# Engineering a nanobody against acetyltransferase YpeA

The target is the bacterial acetyltransferase YpeA: MSKVSTTDGVQASEPAVIDEIRDADVEHVVALWETCGLARPWNDPHRDVDDARRNPTSTVLVAREQDAVVGTVLAGYEGHRGWLYYVAVAPDRQGTGLGRRLVAAAEDWLRGAGAHKVRLMVRTTNTGVLGFYASLGYADAECTVLGRDLSR

The starting binder is a nanobody (VHH): QVQLQESGGGLVQPGGSLRLSCAASGFEFSNFWMSWVRQAPGEGREWVSSISGMGYLIYYADSVKGRFTIARDNVKNTLYLLMDSLKSDDTAVYYCARTRGRRGEPDSWGQGTQVTVSS

Predicted starting complex, target first:
């Protein structure tokens, strides 16, 4: 883990600002998701952004350094649980605490929407992130996730 | 019983500064968005700023962005509005409100505190 300067980076750029996605962010967000390996063939990321923005109990939060999108989280509350999707941090900002800040902001947003619990899913092939979420207090929910495609 | 009590209003000159406070009680303060809303004479209520329960998300109306700062102290259960570079247009009664999300309908209001900016 690289050491952060003890002078708090007086000459460095300001810390990333976390805010809701704007129209100008959308292409940068989709590009980040592709870079982070989060874009899947069966999901259209543009549609995922659009749907999250239109639903009153979901949002996409972005972390910006000036003009650059350096992180995201999609948060949604379906009336029972909060859910996190598309938790992404630019590769050159990983290990800096940005992911922790993004998850905390999403939890804050979900709490205001009425959620008392939040869930996320980690693919079985991506066990490398489990330590990160454990450090944030997430634990295995001991559930198997089953799905069905309703578009066919 | 939710109670919200604003203070810190007063008369200031244009370009001056003022700090408003809102003491909150009767609910788990850190779980709720809080907002400032103002009402000028003869006008409807105008949203000014909102802050999420733990303070990670902060929003401002365009008319005050860069001049006003919202903050909260979850230990003292107090909401603040730091107002700089005040203009005559900022003259209004300022209300503390508990809201759902950024601009959700307030479910509780304070009694308001008068801010008057007069040249």
């Amino acid at each position: 883990m690289s050491k952060v300067s003890t002078t708090d980076g007086v000459q460095a750029s300001e810390p990333a600002v976390i805010d809701e996605i704007r129209d100008a962010d959308v292409e940068h967000v989709v590009a980040l998701w592709e870079t982070c390996g989060l874009a899947r063939p069966w999901n259209d990321p543009h549609r995922d952004v659009d749907d999250a923005r239109r639903n009153p109990t979901s949002t996409v939060l972005v972390a910006r350094e000036q003009d650059a999108v350096v992180g995201t989280v999609l948060a949604g509350y379906e009336g029972h649980r909060g859910w996190l999707y598309y938790v992404a941090v630019a590769p050159d900002r990983q290990g800096t605490g940005l992911g922790r800040r993004l998850v905390a902001a999403a939890e804050d947003w979900l709490r205001g929407a009425g959620a008392h619990k939040v869930r996320l899913m980690v693919r079985t092939t991506n066990t490398g992130v489990l330590g990160f979420y454990a450090s944030l207090g997430y634990a295995d929910a001991e559930c198997t996730v089953l799905g069905r495609d309703l578009s066919r | 019983q939710v109670q919200l009590q604003e203070s810190g209003g007063g008369l200031v000159q244009p370009g001056g500064s003022l700090r408003l406070s809102c003491a909150a009680s009767g609910f788990e303060f850190s779980n709720f968005w809080m907002s400032w809303v103002r009402q000028a004479p003869g006008e409807g209520r105008e949203w000014v700023s909102s802050i999420s329960g733990m303070g990670y998300l902060i929003y401002y109306a365009d008319s005050v962005k860069g001049r006003f700062t919202i903050a909260r102290d979850n230990v003292k259960n107090t909401l603040y509005l730091l107002m700089d570079s005040l203009k005559s247009d900022d003259t209004a009664v300022y209300y503390c409100a508990r809201t759902r999300g950024r601009r959700g309908e307030p479910d509780s209001w304070g009694q308001g505190t008068q801010v008057t900016v007069s040249s």

All structures and outcomes described here are computed predictions, not experimental measurements. Residues are numbered sequentially along each chain, without an antibody numbering scheme.

The site centres on a target helix bearing Ala104, Ala105, Asp108 and Trp109, beside a strand bearing Ile18, Asp19 and Glu20. In the starting model, the binder's CDR2 loop gathers around target Asp108, which takes hydrogen bonds from binder Ser52 and from the backbone of Gly53, Met54, Gly55 and Tyr56. Binder Tyr56 also covers the target's Ala104 and Ala105, while binder Leu57 rests against target Ile18 and Trp109. Along the strand, binder Tyr59 meets target Asp19, and Arg102 of the binder's CDR3 forms a salt bridge with target Glu20.

Each mutant is made from the best design so far, called the working design, and is compared with it.

## CDR2 and the target's Asp108

Mutant 1 combines Gly53→Lys and Tyr56→Asp, and we would expect it to bind far more weakly than the working design. Both original residues offer backbone hydrogen bonds to target Asp108, and the tyrosine ring lies on the helix. The mutant has no reliable modelled pose, so any explanation is an inference. Lysine may crowd a tight turn, while aspartate trades a broad ring for a negative charge near the target's carboxylate.

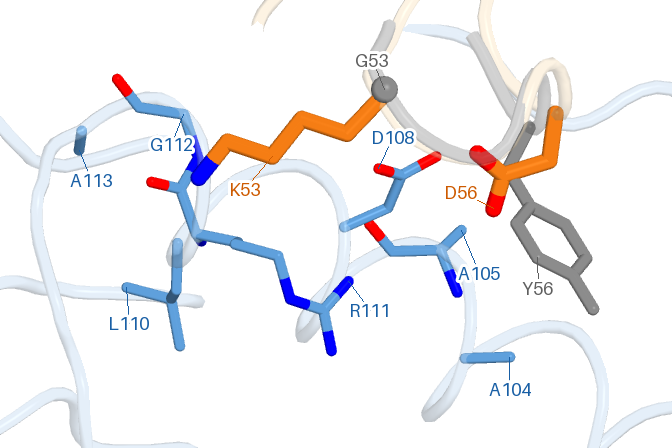
Gly53→Lys and Tyr56→Asp are laid onto the earlier pose near target Ala104, Ala105 and Asp108, with old side chains gray, new ones orange and target residues blue. In every panel, a dashed line is a polar contact in that particular model; the text follows the consensus of the predictions, so the two can differ.

Mutant 2 carries Gly55→Lys and Tyr59→His, and its predicted affinity shows no real departure from the working design's. Binder Lys55 keeps the hydrogen bond to target Asp108, as a bond made by the backbone can. Binder His59 lies against target Glu20 where the tyrosine met Asp19, and binder Leu57 picks up target Leu61. Both replacements seem tolerated, but neither is kept.

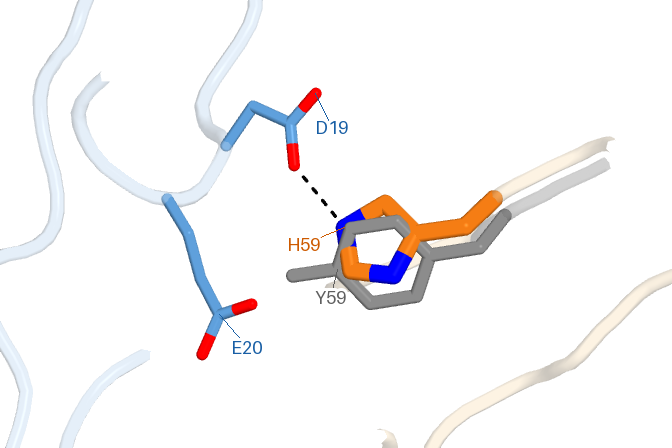
Tyr59→His is shown with target Asp19 and Glu20.

Mutant 3, Ser52→Tyr, is predicted to bind the target far less strongly than the working design. The small serine sits against target Asp108 and hydrogen-bonds to it, whereas the mutant cannot be placed with confidence. Tyrosine also has a hydroxyl, but carries it at the end of a large ring that probably does not fit here.

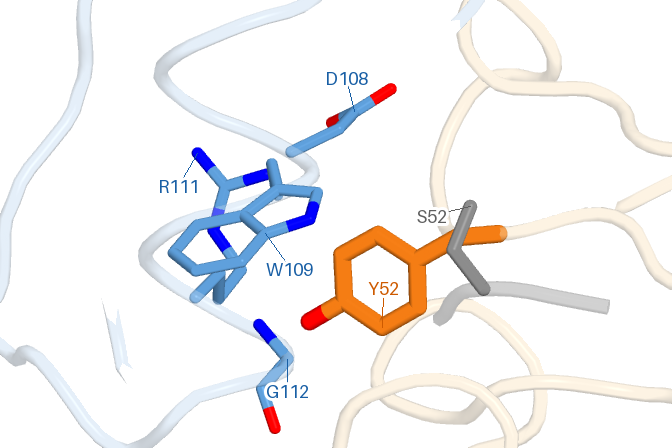
Ser52→Tyr is shown with target Asp108, Trp109, Arg111 and Gly112.

Mutant 4 pairs Ser52→Asn with Gly53→Lys, and the computed verdict is that binding is greatly worsened. Both positions help hold target Asp108 in the working design, and no dependable complex emerges once they change. Asparagine can donate hydrogen bonds, but its extra size, the lysine's bulk, or both may distort the loop.

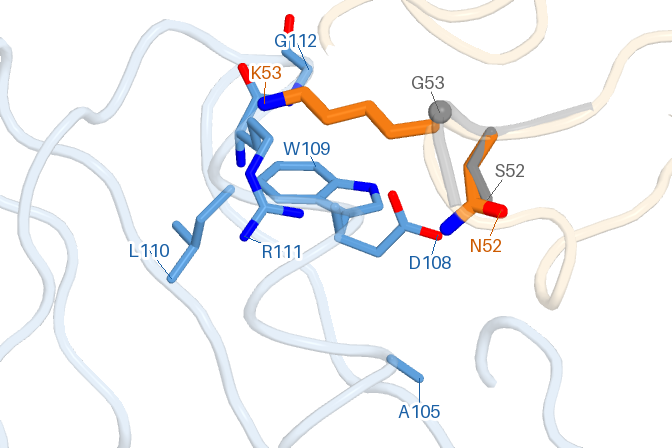
Ser52→Asn and Gly53→Lys are laid onto the earlier pose near target Asp108, Trp109 and Arg111.

## The nonpolar patch at the target's Trp109

Mutant 5 carries Leu57→Lys, and its modelled binding is severely impaired. The leucine contacts target Ile18 and Trp109, but the lysine variant finds no convincing pose. The likely cost is putting a charged amino group, which prefers water, against a nonpolar surface. The starting sequence remains the working design.

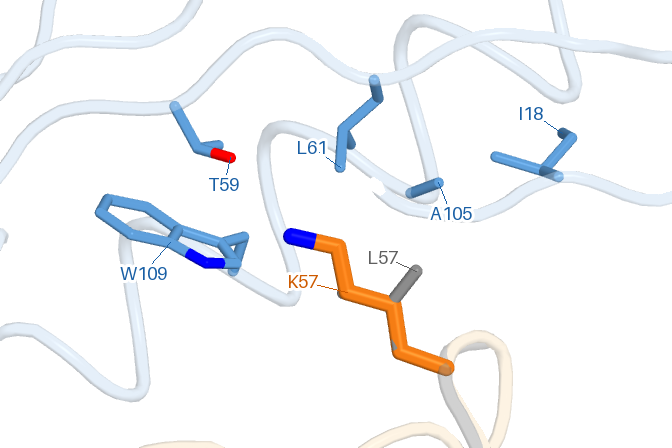
Leu57→Lys is laid onto the earlier pose among target Ile18, Leu61, Ala105 and Trp109.

Mutant 6 carries Leu57→Phe, and we would expect it to bind far more strongly than the working design. Binder Phe57 keeps the contact with target Trp109 and exchanges Ile18 for Leu61 and Ala105. Elsewhere, binder Gly101 gains a backbone-to-backbone hydrogen bond with target Gly112. A broad, flat ring appears to fill the space between helix and strand better than leucine does, without the charge of lysine. This mutant becomes the working design.

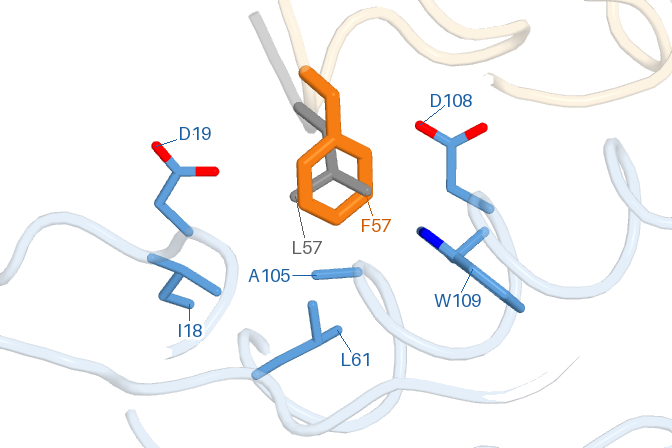
Leu57→Phe is shown with target Ile18, Leu61, Ala105 and Trp109.

## The helix around the target's Arg111

Mutant 7 combines Asn31→Tyr and Ser52→Lys, and predicted affinity declines steeply from the working design's. Asn31, in the binder's CDR1, only grazes target Arg111 and Gly112, while binder Ser52 bonds to target Asp108. The mutant yields no trustworthy pose. Given the result with tyrosine at position 52, lysine is the likelier cause, although this pair does not separate the effects.

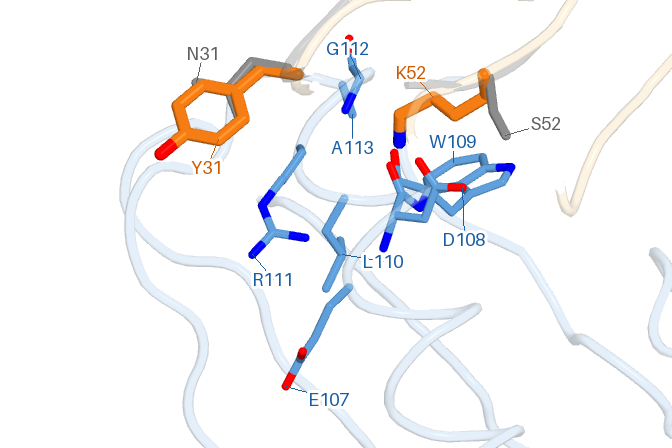
Asn31→Tyr and Ser52→Lys are laid onto the earlier pose near target Asp108, Arg111 and Gly112.

Mutant 8, Met54→Arg, is predicted to bind about as strongly as the working design. Arginine preserves the methionine's packing and backbone hydrogen bond with target Asp108, but brings a positive charge close to target Arg111. The binder shifts, so that its Asn31 and Trp33 meet that arginine and Trp33 bonds to the backbone of target Asp108. Meanwhile binder Tyr56 loses its hold on target Asp108, and binder Tyr59 loses a hydrogen bond to target Asp19. Gains and losses seem to cancel, and the replacement is set aside.

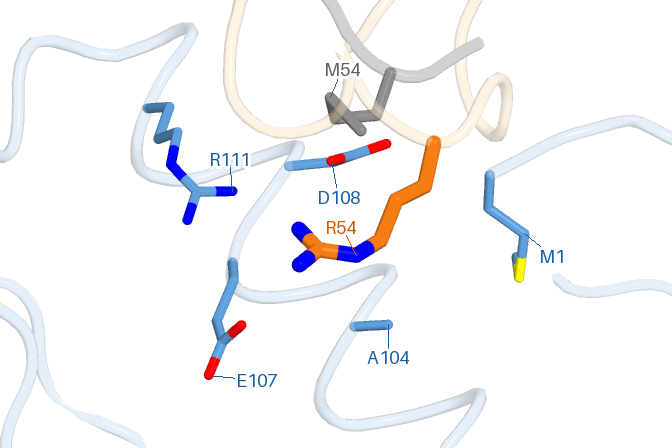
Met54→Arg is shown with target Ala104, Glu107, Asp108 and Arg111.

Mutant 9 carries Asn31→Asp and Thr99→Gln, and the computed verdict is improved binding. Where asparagine merely brushed the helix, binder Asp31 forms a salt bridge with target Arg111. Binder position 99 has no lasting target contact with either side chain, although its neighbour Arg100 now rests on target Ala113. The new charge pair is a plausible explanation, but an indirect contribution from Gln99 cannot be excluded. Both replacements enter the working design.

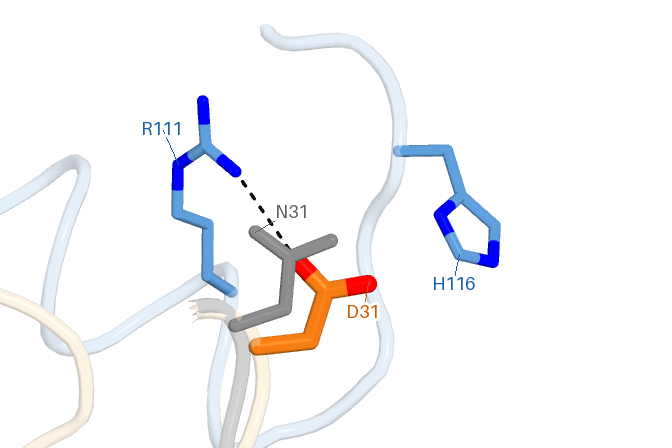
Asn31→Asp is shown with target Arg111 and His116.

Mutant 10 combines Gly53→Asp and Gly101→Leu, and its modelled binding is heavily impaired. Binder Asp53 keeps the backbone bond to target Asp108 and forms a salt bridge with target Arg111, but its negative charge sits close to that of Asp108. Binder Asp31 loses its own bridge, and Gly55 and Tyr59 lose their hydrogen bonds to the target. Binder Leu101 gives up the glycine's backbone bond to target Gly112 and only skims the surface.

New packing by binder Trp33, Phe57 and Arg102 evidently does not compensate, and the mutant is dropped. A new salt bridge may be worth little when it displaces an existing one and brings like charges together.

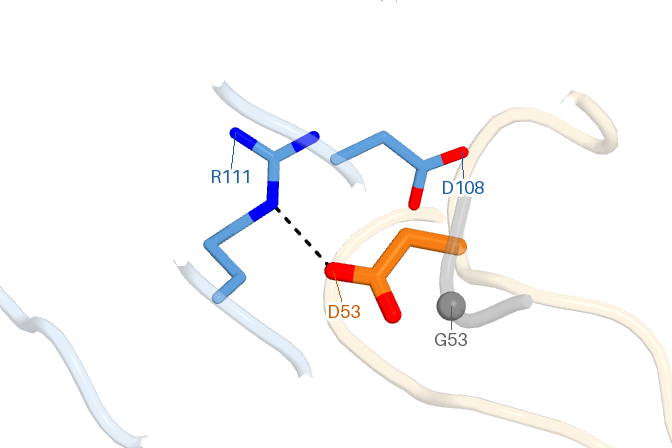
Gly53→Asp is shown with target Asp108 and Arg111.

## The CDR2 turn and its flanks

Mutant 11 carries Met54→Asn and Phe57→Leu, and we would expect much weaker binding than the working design's. Before the change, binder Met54 engages target Asp108 and binder Phe57 covers target Leu61, Ala105 and Trp109. Afterwards the pose is too uncertain to read. Returning to leucine undoes the gain isolated in mutant 6 and probably explains part of the loss, while the share due to asparagine is unknown.

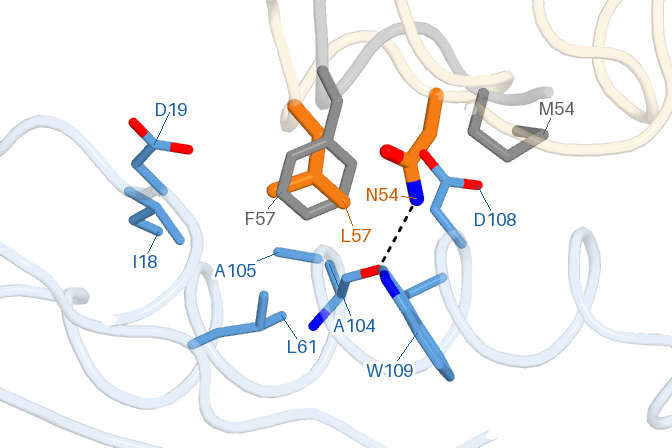
Met54→Asn and Phe57→Leu are shown with target Leu61, Ala105, Asp108 and Trp109.

Mutant 12 pairs Glu28→Thr with Gly55→Ala, and predicted affinity improves over the working design's. Binder position 28 makes no persistent target contact before or after. Binder Ala55 loses the glycine's backbone hydrogen bond and only lightly touches target Asp108, while binder Arg102 gains packing against target Trp109. These contacts do not clearly explain the improvement, and neither replacement can be credited alone. Both are carried forward.

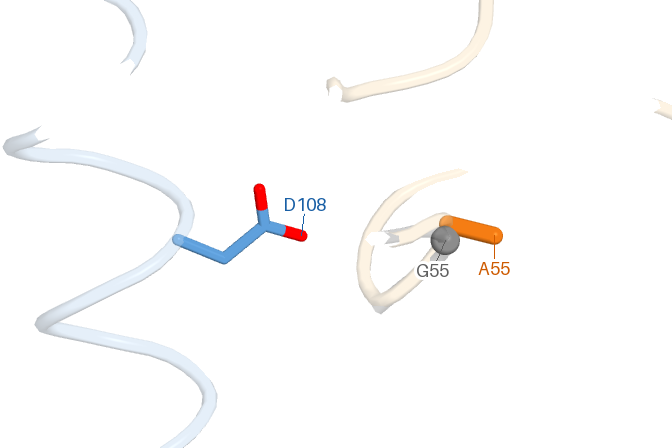
Gly55→Ala is shown with target Asp108.

Mutant 13, Ser52→Lys alone, is predicted to bind far less strongly than the working design. The serine that bonded to target Asp108 is gone, and the model settles on no reliable arrangement. Lysine might seem a natural partner for aspartate, but charge complementarity helps only if the side chain fits. As with tyrosine, lack of room is the probable obstacle, and serine stays.

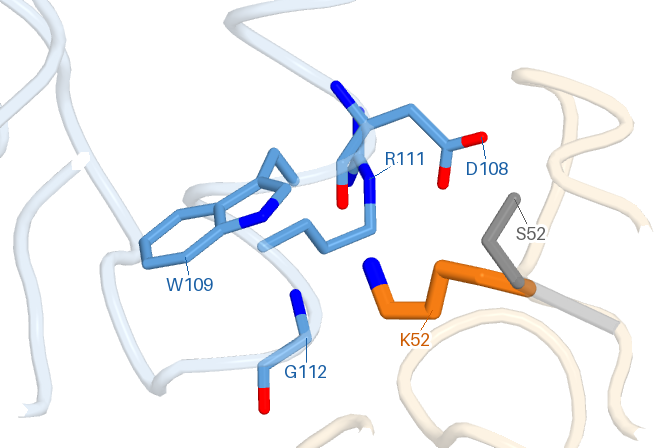
Ser52→Lys is laid onto the earlier pose near target Asp108, Trp109, Arg111 and Gly112.

## The CDR3 arginines and CDR2 tyrosines

Mutant 14 combines Tyr56→Phe and Arg100→Lys, and the computed verdict is worsened binding. Binder Phe56 reproduces the tyrosine's contacts with target Ala104, Ala105 and Asp108, including the backbone hydrogen bond. Binder Lys100, however, makes only glancing contact where arginine lay against target Ala113 and Gly114. That loss suggests the flat guanidinium group suits the end of the helix, though removing the tyrosine hydroxyl may also matter. Neither replacement is kept.

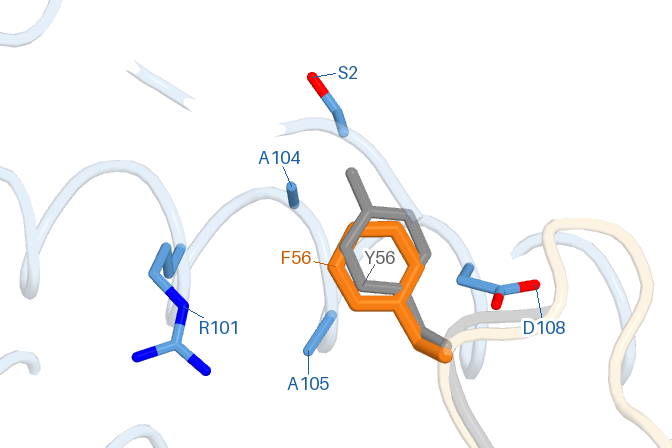
Tyr56→Phe is shown with target Arg101, Ala104, Ala105 and Asp108.

Mutant 15 combines Tyr56→Phe with Arg103→Phe, and its modelled binding is severely impaired. Binder Phe56 again retains its contacts. In the working design, binder Arg103 forms a salt bridge with target Glu20, rests on target Pro56 and bonds to the backbone of target Ser58. Phenylalanine does none of this.

The pose shifts, giving binder Trp33 and Phe57 new helix contacts but separating binder Tyr59 from target Asp19 and binder Arg100 from target Ala113. Since the previous mutant shares Phe56 and falls less far, the loss of Arg103 probably accounts for the deeper decline. The working design stands.

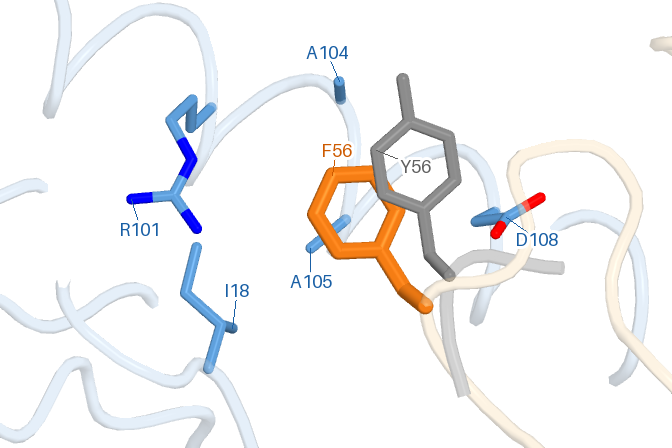
Tyr56→Phe is shown with target Ile18, Ala104, Ala105 and Asp108.

Mutant 16 carries Arg102→Lys, and we would expect binding on par with the working design's. Lysine maintains the salt bridge with target Glu20 and packs against that residue, giving up the arginine's contact with target Trp109. A positive charge on a long side chain appears sufficient here. With no gain, the arginine is retained.

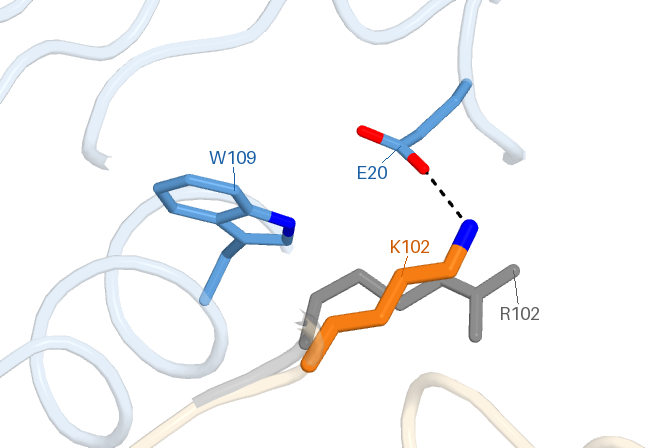
Arg102→Lys is shown with target Glu20 and Trp109.

Mutant 17 pairs Ser52→Asn with Tyr59→Leu, and predicted affinity falls far below the working design's. The serine bonds to target Asp108, and the tyrosine both lies against and bonds to target Asp19. The mutant has no credible pose to compare. Leucine cannot supply a side-chain hydrogen bond and asparagine may crowd the loop, so either could contribute. Neither is adopted.

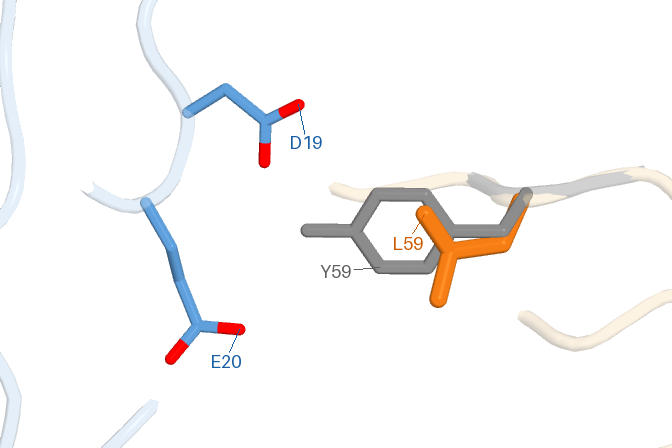
Tyr59→Leu is laid onto the earlier pose beside target Asp19 and Glu20.

## The whole interface

The best design overall is mutant 12: QVQLQESGGGLVQPGGSLRLSCAASGFTFSDFWMSWVRQAPGEGREWVSSISGMAYFIYYADSVKGRFTIARDNVKNTLYLLMDSLKSDDTAVYYCARQRGRRGEPDSWGQGTQVTVSS

It differs from the start by Glu28→Thr, Asn31→Asp, Gly55→Ala, Leu57→Phe and Thr99→Gln. Its predicted binding is far stronger than the starting nanobody's, and its interface is modelled with confidence.

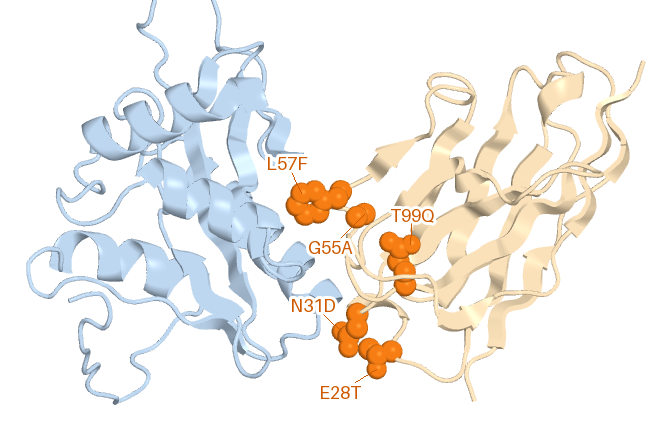
The final complex is shown with the target pale blue, the binder pale orange and the side chains that differ from the start as orange spheres.

The predictions favor a compact CDR2 turn around target Asp108, held by binder Ser52 and the backbone of residues 53, 54 and 56. Every mutant that enlarges Ser52 or Gly53 fares far worse, although Gly53 is never changed alone. Binder positions 54 and 55 are more permissive. Beside the turn, the models favor phenylalanine at binder position 57 against target Leu61, Ala105 and Trp109, the only gain traced to a single replacement. The best design also keeps Tyr56 over the target's helix alanines and Tyr59 against target Asp19, with histidine apparently tolerated at 59.

Around this core, the predictions favor complementary charges. Binder Asp31 sits against target Arg111, though the final model shows packing there in place of the earlier salt bridge. Target Glu20 pairs with binder position 102, where arginine or lysine serves, and with binder Arg103. Binder Arg100 and Gly101 hold the end of the helix through packing and a backbone hydrogen bond. The changes to avoid, as the models have it, are bulk at binder positions 52 and 53, negative charge next to target Asp108, a charged or smaller side chain at 57, and loss of the CDR3 contacts at 100, 101 and 103.